# Redesigning a nanobody against a RelE/StbE family toxin

The target was an addiction module toxin of the RelE/StbE family, from an uncultured archaeon.

Target sequence: MEYQIIWSIKAADQMRSFDRSVAKRIHEKVDQLYQNPERFVEKLVRYPYYRLRVGDYRVILDIKHESVRILILKVGHRSKIYER

Starting nanobody, numbered sequentially along the chain: EVQLVESGGGLVQAGGSLRLFCAASGFTIDGQTMAWLRQAPGKRREWVALIIADVYELYADSVKDRFTISRDNAKNTVSLQMNSLKPEDTAIYFCARGGSSSASLWGQGTQVTVSS

This is the structural model for those sequences.
Amino acid sequence: MEYQIIWSIKAADQMRSFDRSVAKRIHEKVDQLYQNPERFVEKLVRYPYYRLRVGDYRVILDIKHESVRILILKVGHRSKIYER
Amino acid sequence: EVQLVESGGGLVQAGGSLRLFCAASGFTIDGQTMAWLRQAPGKRREWVALIIADVYELYADSVKDRFTISRDNAKNTVSLQMNSLKPEDTAIYFCARGGSSSASLWGQGTQVTVSS
């Protein structure tokens, strides 16, 4: 089962704030979720979303099993990812 | 029918420039990650450039600062401007939907040959 990875505009814009090497690493880890995403993500306790860890960075995502899509909602440093 | 058609390839001298085009039909590229990949003779296919959603561009280290990916959602096209070309850029270039690992839906590709 291969998931389609869909980036929100917000998450894609957030990538601009990172050094290129960090952004490349985040992209590579996110894109690998197209197969077996459950092996790599953690379900958030109080929200219906998942988290992917990439070094000091976090990716917040939603897995739509019925449409076989992963929605990348936001990305940021672990110290800031839960801010508005 | 979902289709990607690459064009613009050719023979060019080292140091020269070339612009590739990709026309998509059967789906809209708007909001999707689109990529350019290439395959040199005897080598594995490698990603070269990608554009995430409408706004974020990412390049392989080997082409950074020389290649520029862009999209035209109104024409449903993606393009790749290639400057300062080197013989090692010689490859068949493919347009794809998806990212560095997930890319799918290739056309036949367009040959780029860079002579010394």

Every structure and binding effect here is a computer model's prediction, not a measurement.

## V55A + L58F + S102G

In the binder's CDR2, V55 rested on target A12 and L58 on target K24 and H27, while S102 in CDR3 hydrogen-bonded to target D31. Predicted binding was essentially unchanged, so the starting sequence remained the working design. F58 additionally reached target R20, and G102 lost the bonds to D31. Gains and losses may have cancelled.

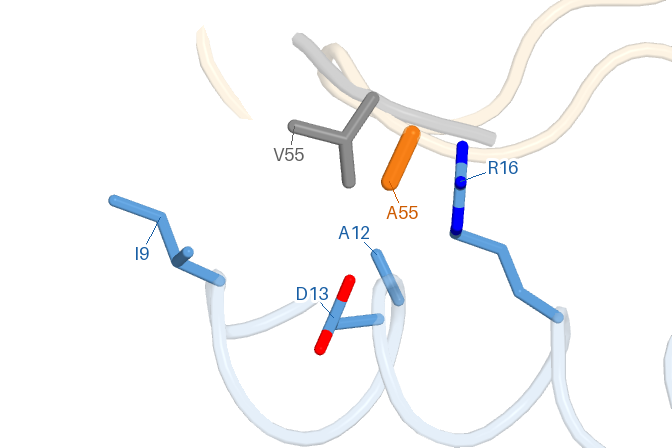
V55A near target I9, A12, D13 and R16, with the old side chain gray, the new one orange and target residues blue. Throughout, dashed lines are the polar contacts of just the one model drawn; the text follows the consensus of the predictions, so the two can differ.

## L50F + I52F + S101L

Binder L50 and I52 lay against target H27 and W7, respectively, and the backbone of binder S101 bonded to target D31. This design came out far behind in the prediction and was dropped. It had no reliable binding position, perhaps because the larger side chains crowded the interface.

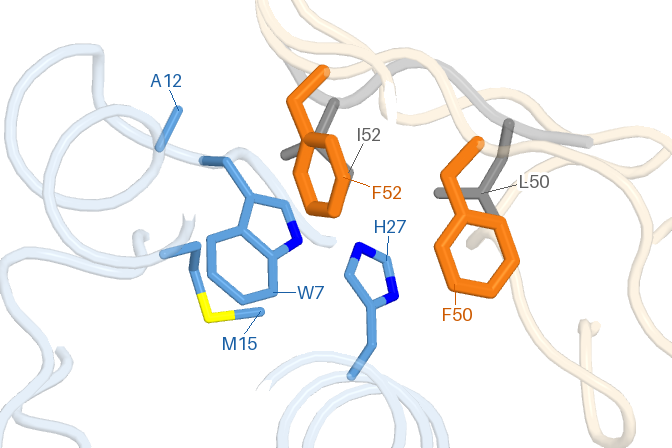
I52F and L50F with target W7, A12, M15 and H27.

## Y56E + S101P + S102G

Binder Y56 nestled against target M15, R16 and A23, while binder S101 and S102 bonded to target D31. The swaps were expected to hurt badly and were discarded. The model could not confidently place the binder. Glutamate lacks tyrosine's broad packing surface, and proline cannot donate a backbone hydrogen bond, so either could have been responsible.

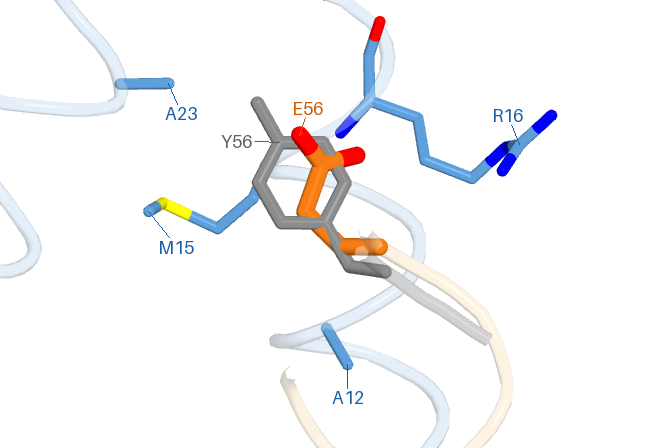
Y56E beside target A12, M15, R16 and A23.

## G31H + Q32N + L58D

In the binder's CDR1, G31 had no steady contact and Q32 hydrogen-bonded to target Q4. Binder L58 touched target K24 and H27. Predicted binding was stronger, and this became the working design. H31 packed against target I6 and I9 and bonded to the backbone of strand residue W7, while N32 kept the Q4 bond. D58 formed a salt bridge with target R20, a plausible benefit of placing an acid beside a basic helix face.

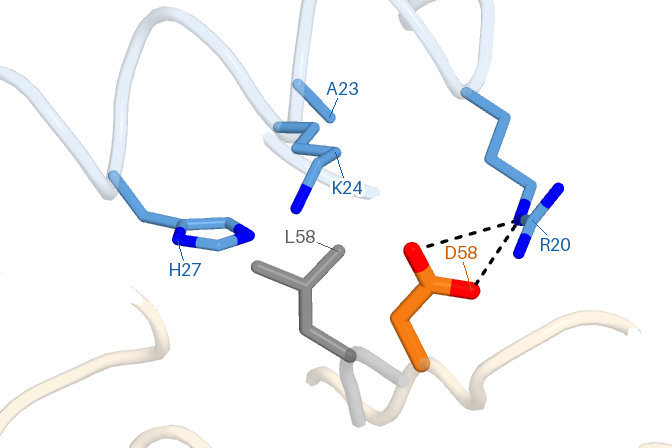
L58D among target R20, A23, K24 and H27.

## D58T + G99W + S102M

Binder D58 held that salt bridge. In CDR3, G99 bonded through its backbone to target D31, and S102 touched target D31 and Y34. The combination was predicted to weaken binding greatly and was rejected. No dependable complex emerged, possibly reflecting the lost charge pair, the added bulk or both.

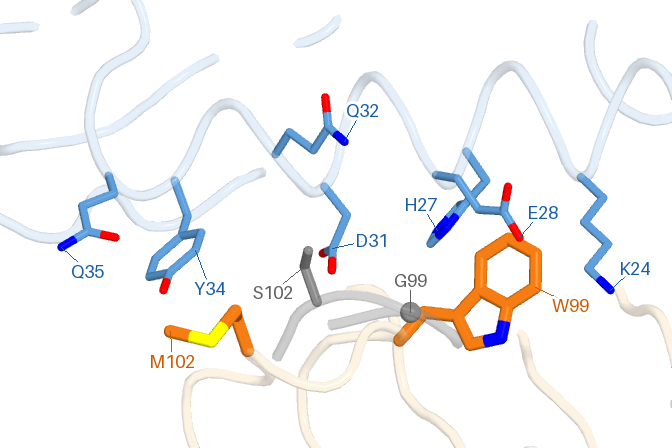
G99W and S102M near target H27, E28, D31 and Y34.

## D30S + G99S + S102K

Binder D30 had no lasting contact, G99 offered target D31 only its backbone, and S102 leaned on target D31 and Y34. This design came out ahead in the prediction and was carried forward. S99 added hydrogen bonds to target H27 and D31, whereas S30 made no steady contact and K102 only grazed target Y34. The small hydroxyl at 99 was the likeliest contributor, though it was not tested alone.

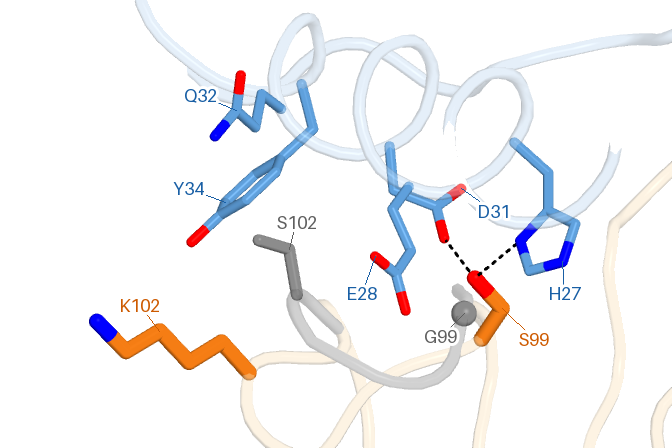
G99S and S102K with target H27, D31, Q32 and Y34.

## S99Y

Binder S99 hydrogen-bonded to target H27 and D31. With tyrosine there, predicted binding was much weaker, so serine stayed. Y99 spread across target K24, H27, E28 and D31 but lost the side-chain hydrogen bonds. This polar spot apparently suited a small residue better than a large ring.

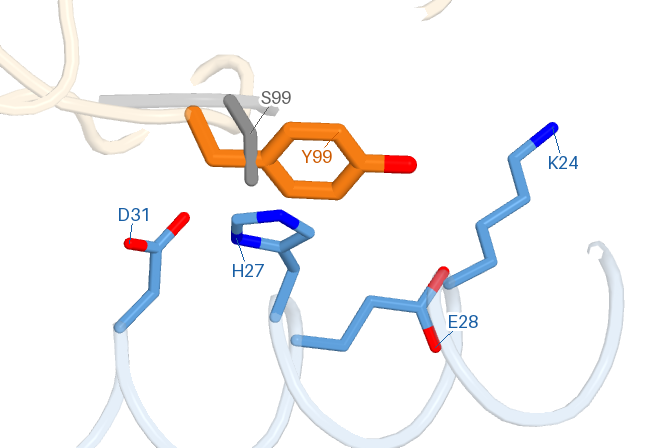
S99Y against target K24, H27, E28 and D31.

## T33A + I52R + S100L

Binder T33 hydrogen-bonded to target W7, binder I52 packed on the same tryptophan, and binder S100 brushed target D31. The prediction put this design far behind, and it was set aside. Its docking was uncertain. A long, charged arginine in place of a hydrophobic contact was one possible cause.

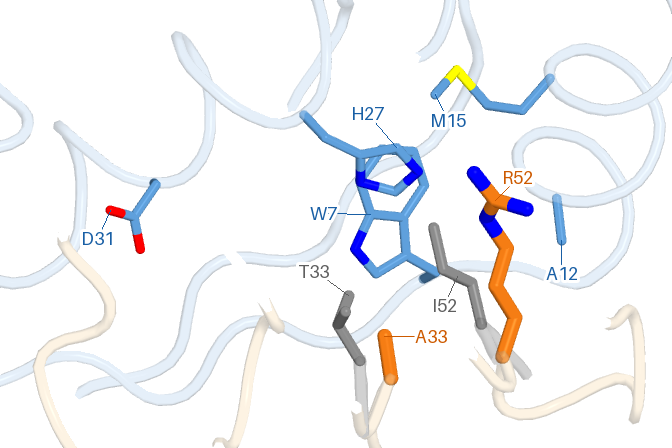
I52R and T33A around target W7, M15, H27 and D31.

## D54G

Binder D54, in CDR2, had no steady contact with the target. Glycine was expected to help, and the working design took it on. G54 made no steady contact either, but nearby I52 now also reached target H27. Glycine's backbone freedom may have let the loop settle better, although the contacts offered little explanation.

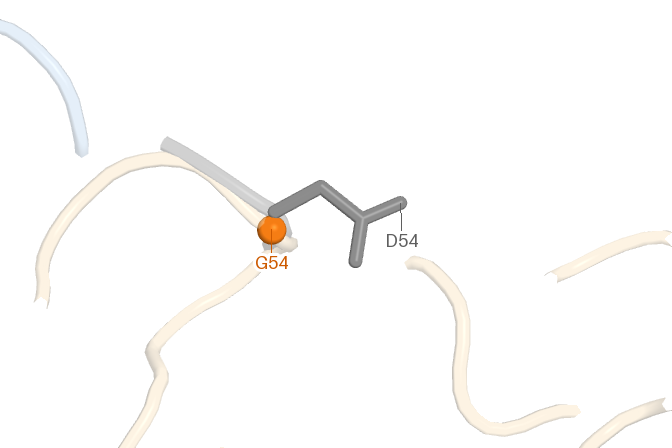
D54G, with no target residue close enough to draw.

## H31G

Binder H31 touched target I6 and I9 and shared a backbone hydrogen bond with target W7. Restoring glycine left predicted binding about the same, and H31 was retained. G31 lost the packing but kept the backbone bond, suggesting that the histidine side chain contributed little.

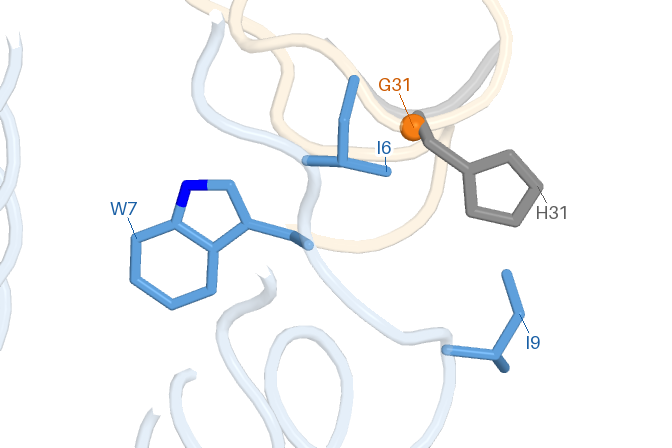
H31G beside target I6, W7 and I9.

## T33A

Binder T33 hydrogen-bonded to target W7. Alanine alone made no appreciable difference to the prediction, and the working design kept threonine. A33 scarcely reached W7, so the bond seemed dispensable. The failure of T33A + I52R + S100L therefore probably arose from its other swaps.

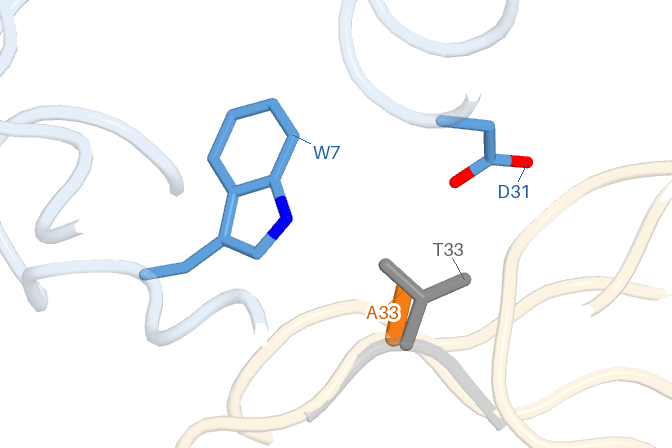
T33A near target W7 and D31.

## E57T + K102N

Binder E57 had no persistent contact, and binder K102 only skimmed target Y34. Together the swaps were predicted to strengthen binding, and both were adopted. T57 also lacked steady contacts, while N102 settled against target D31 and Q32. A short amide may have fitted this polar surface better than lysine, though E57T could have helped indirectly.

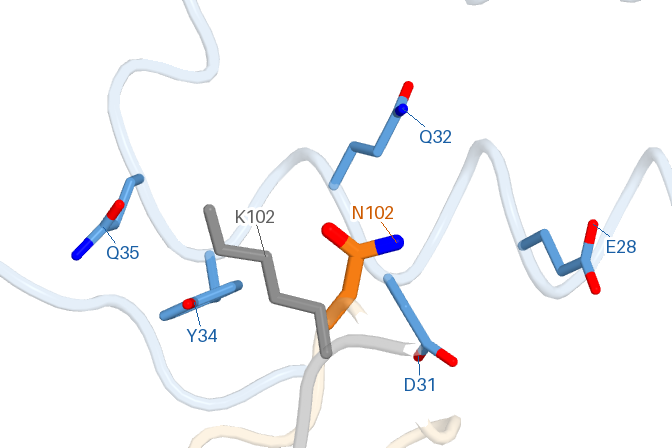
K102N near target E28, D31, Q32 and Y34.

## R97S

Binder R97, at the base of CDR3, made only glancing contact with target Q4. Serine came out far behind in the prediction and was not kept. S97 had no steady contact, while binder N32 gained a bond to Q4. These small shifts did not explain the loss; arginine may have supported the loop's shape.

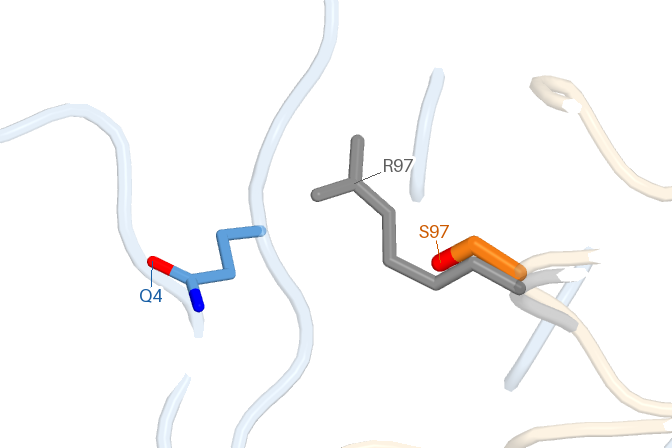
R97S and target Q4.

## I52L + A103N

Binder I52 spanned target W7 and H27, and binder A103 lay at the edge of target Y34. Predicted binding was far weaker, and neither swap was kept. The model found no convincing arrangement. Leucine branches differently from isoleucine, which could matter in a snug site, but A103N might equally have been at fault.

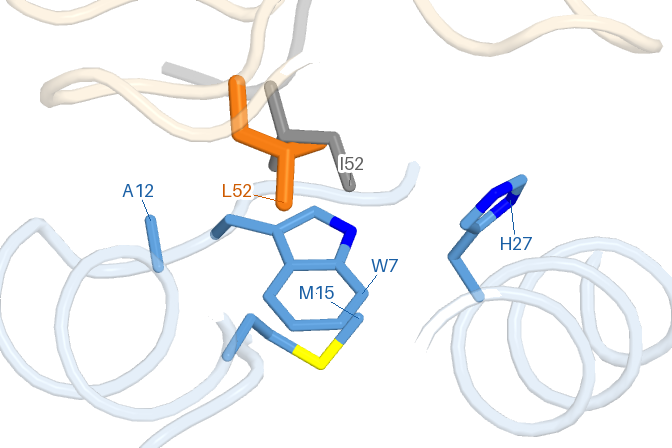
I52L among target W7, A12, M15 and H27.

## I52N + S99L

Binder I52 contacted target W7 and H27, while binder S99 bonded to target D31. This pair was expected to hurt severely and was abandoned. No trustworthy complex resulted. Putting a polar group at a hydrophobic contact and a hydrophobic group at a polar one probably mismatched both sites.

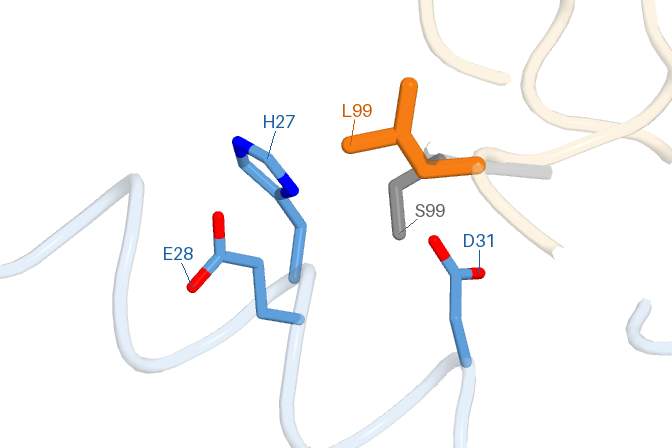
S99L laid onto the earlier design's pose, near target H27, E28 and D31.

## D58L

Binder D58 formed a salt bridge with target R20. Returning to leucine was predicted to weaken binding sharply, so aspartate remained. L58 touched target R20 and K24 but could not pair with their charges, and binder I52 lost contact with target H27. This supported L58D as a major contributor to the earlier gain from G31H + Q32N + L58D.

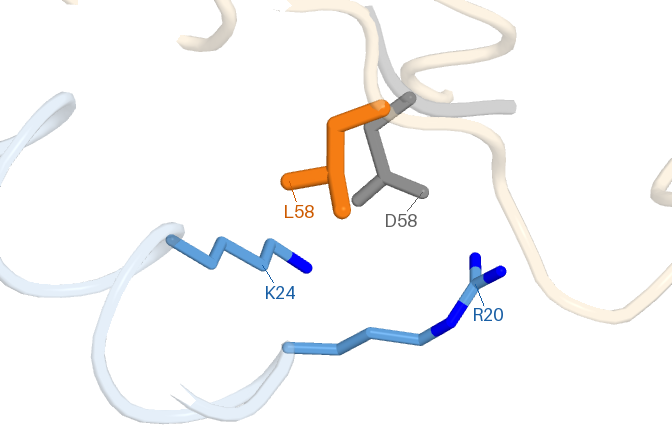
D58L beside target R20 and K24.

## L50N + I52L + Y56F

Binder L50 touched target H27, I52 touched target W7 and H27, and Y56 covered target M15, R16 and A23. The design fell far behind in the prediction and was discarded. It could not be docked with confidence. With all these packing residues altered together, no single swap could be blamed.

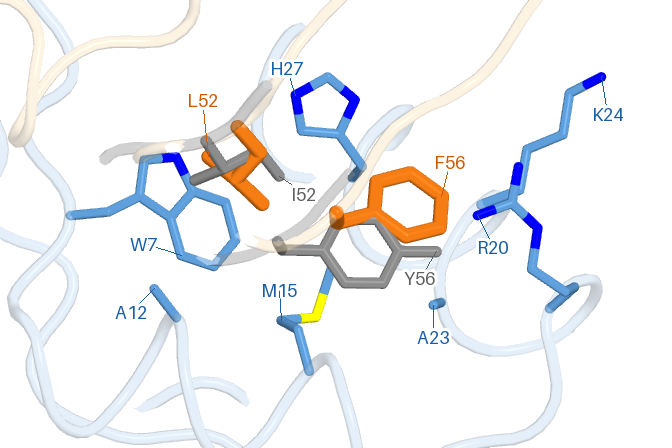
Y56F and I52L near target W7, M15, A23 and H27.

## Y56W

Binder Y56 sat against target M15, R16 and A23. Predicted binding was much weaker with tryptophan, and tyrosine stayed. W56 kept those neighbours and extended to target K24 and H27, while binder V55 lost target I9 and binder N102 lost target Q32. The larger ring may have nudged the binder out of its best fit.

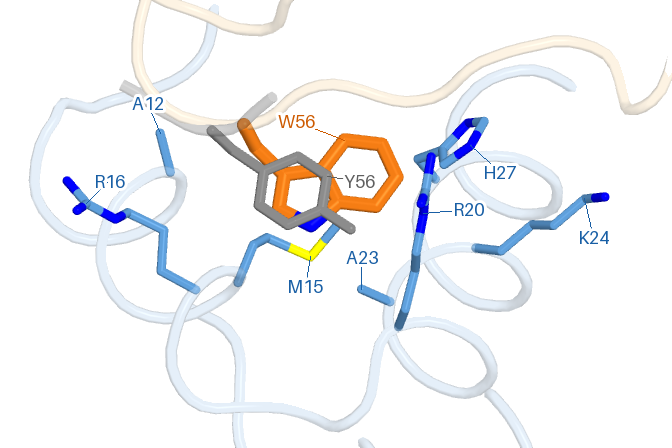
Y56W against target M15, R16, A23, K24 and H27.

## The final design and what the target wants

The best design was the one reached with E57T + K102N. It carried D30S + G31H + Q32N + D54G + E57T + L58D + G99S + S102N and came out far ahead of the start, with a confidently predicted interface.

Final sequence: EVQLVESGGGLVQAGGSLRLFCAASGFTISHNTMAWLRQAPGKRREWVALIIAGVYTDYADSVKDRFTISRDNAKNTVSLQMNSLKPEDTAIYFCARGSSSNASLWGQGTQVTVSS

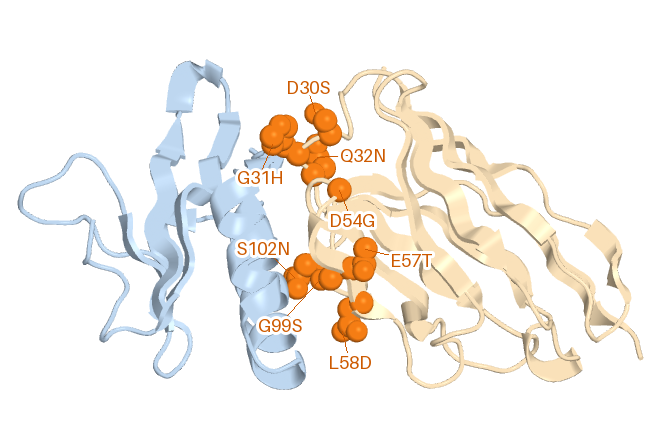
The final complex, with the target pale blue, the binder pale orange and side chains that differ from the start as orange spheres.

The predictions favored a close-fitting CDR2 core: binder L50 and I52 against target H27 and W7, and binder Y56 against target M15, R16 and A23. Every design that altered this core fared much worse, although only Y56W was tested alone.

Beside that core, they favored negative charge facing target R20, supplied by binder D58 and joined by framework D61. Near target D31 and Q32, they preferred small polar side chains, with serine at binder position 99 and asparagine at 102. Keeping binder R97 and placing glycine at 54 were also favored, despite little direct contact. At target W7, binder position 31 provided a backbone bond, while the side chains at 31 and 33 could each be trimmed with little predicted effect.

The predictions argued against removing the acid at binder position 58, replacing R97 with serine, or adding bulk at 56 or 99. Larger rings at those last two positions touched more of the target, yet were expected to bind much more weakly.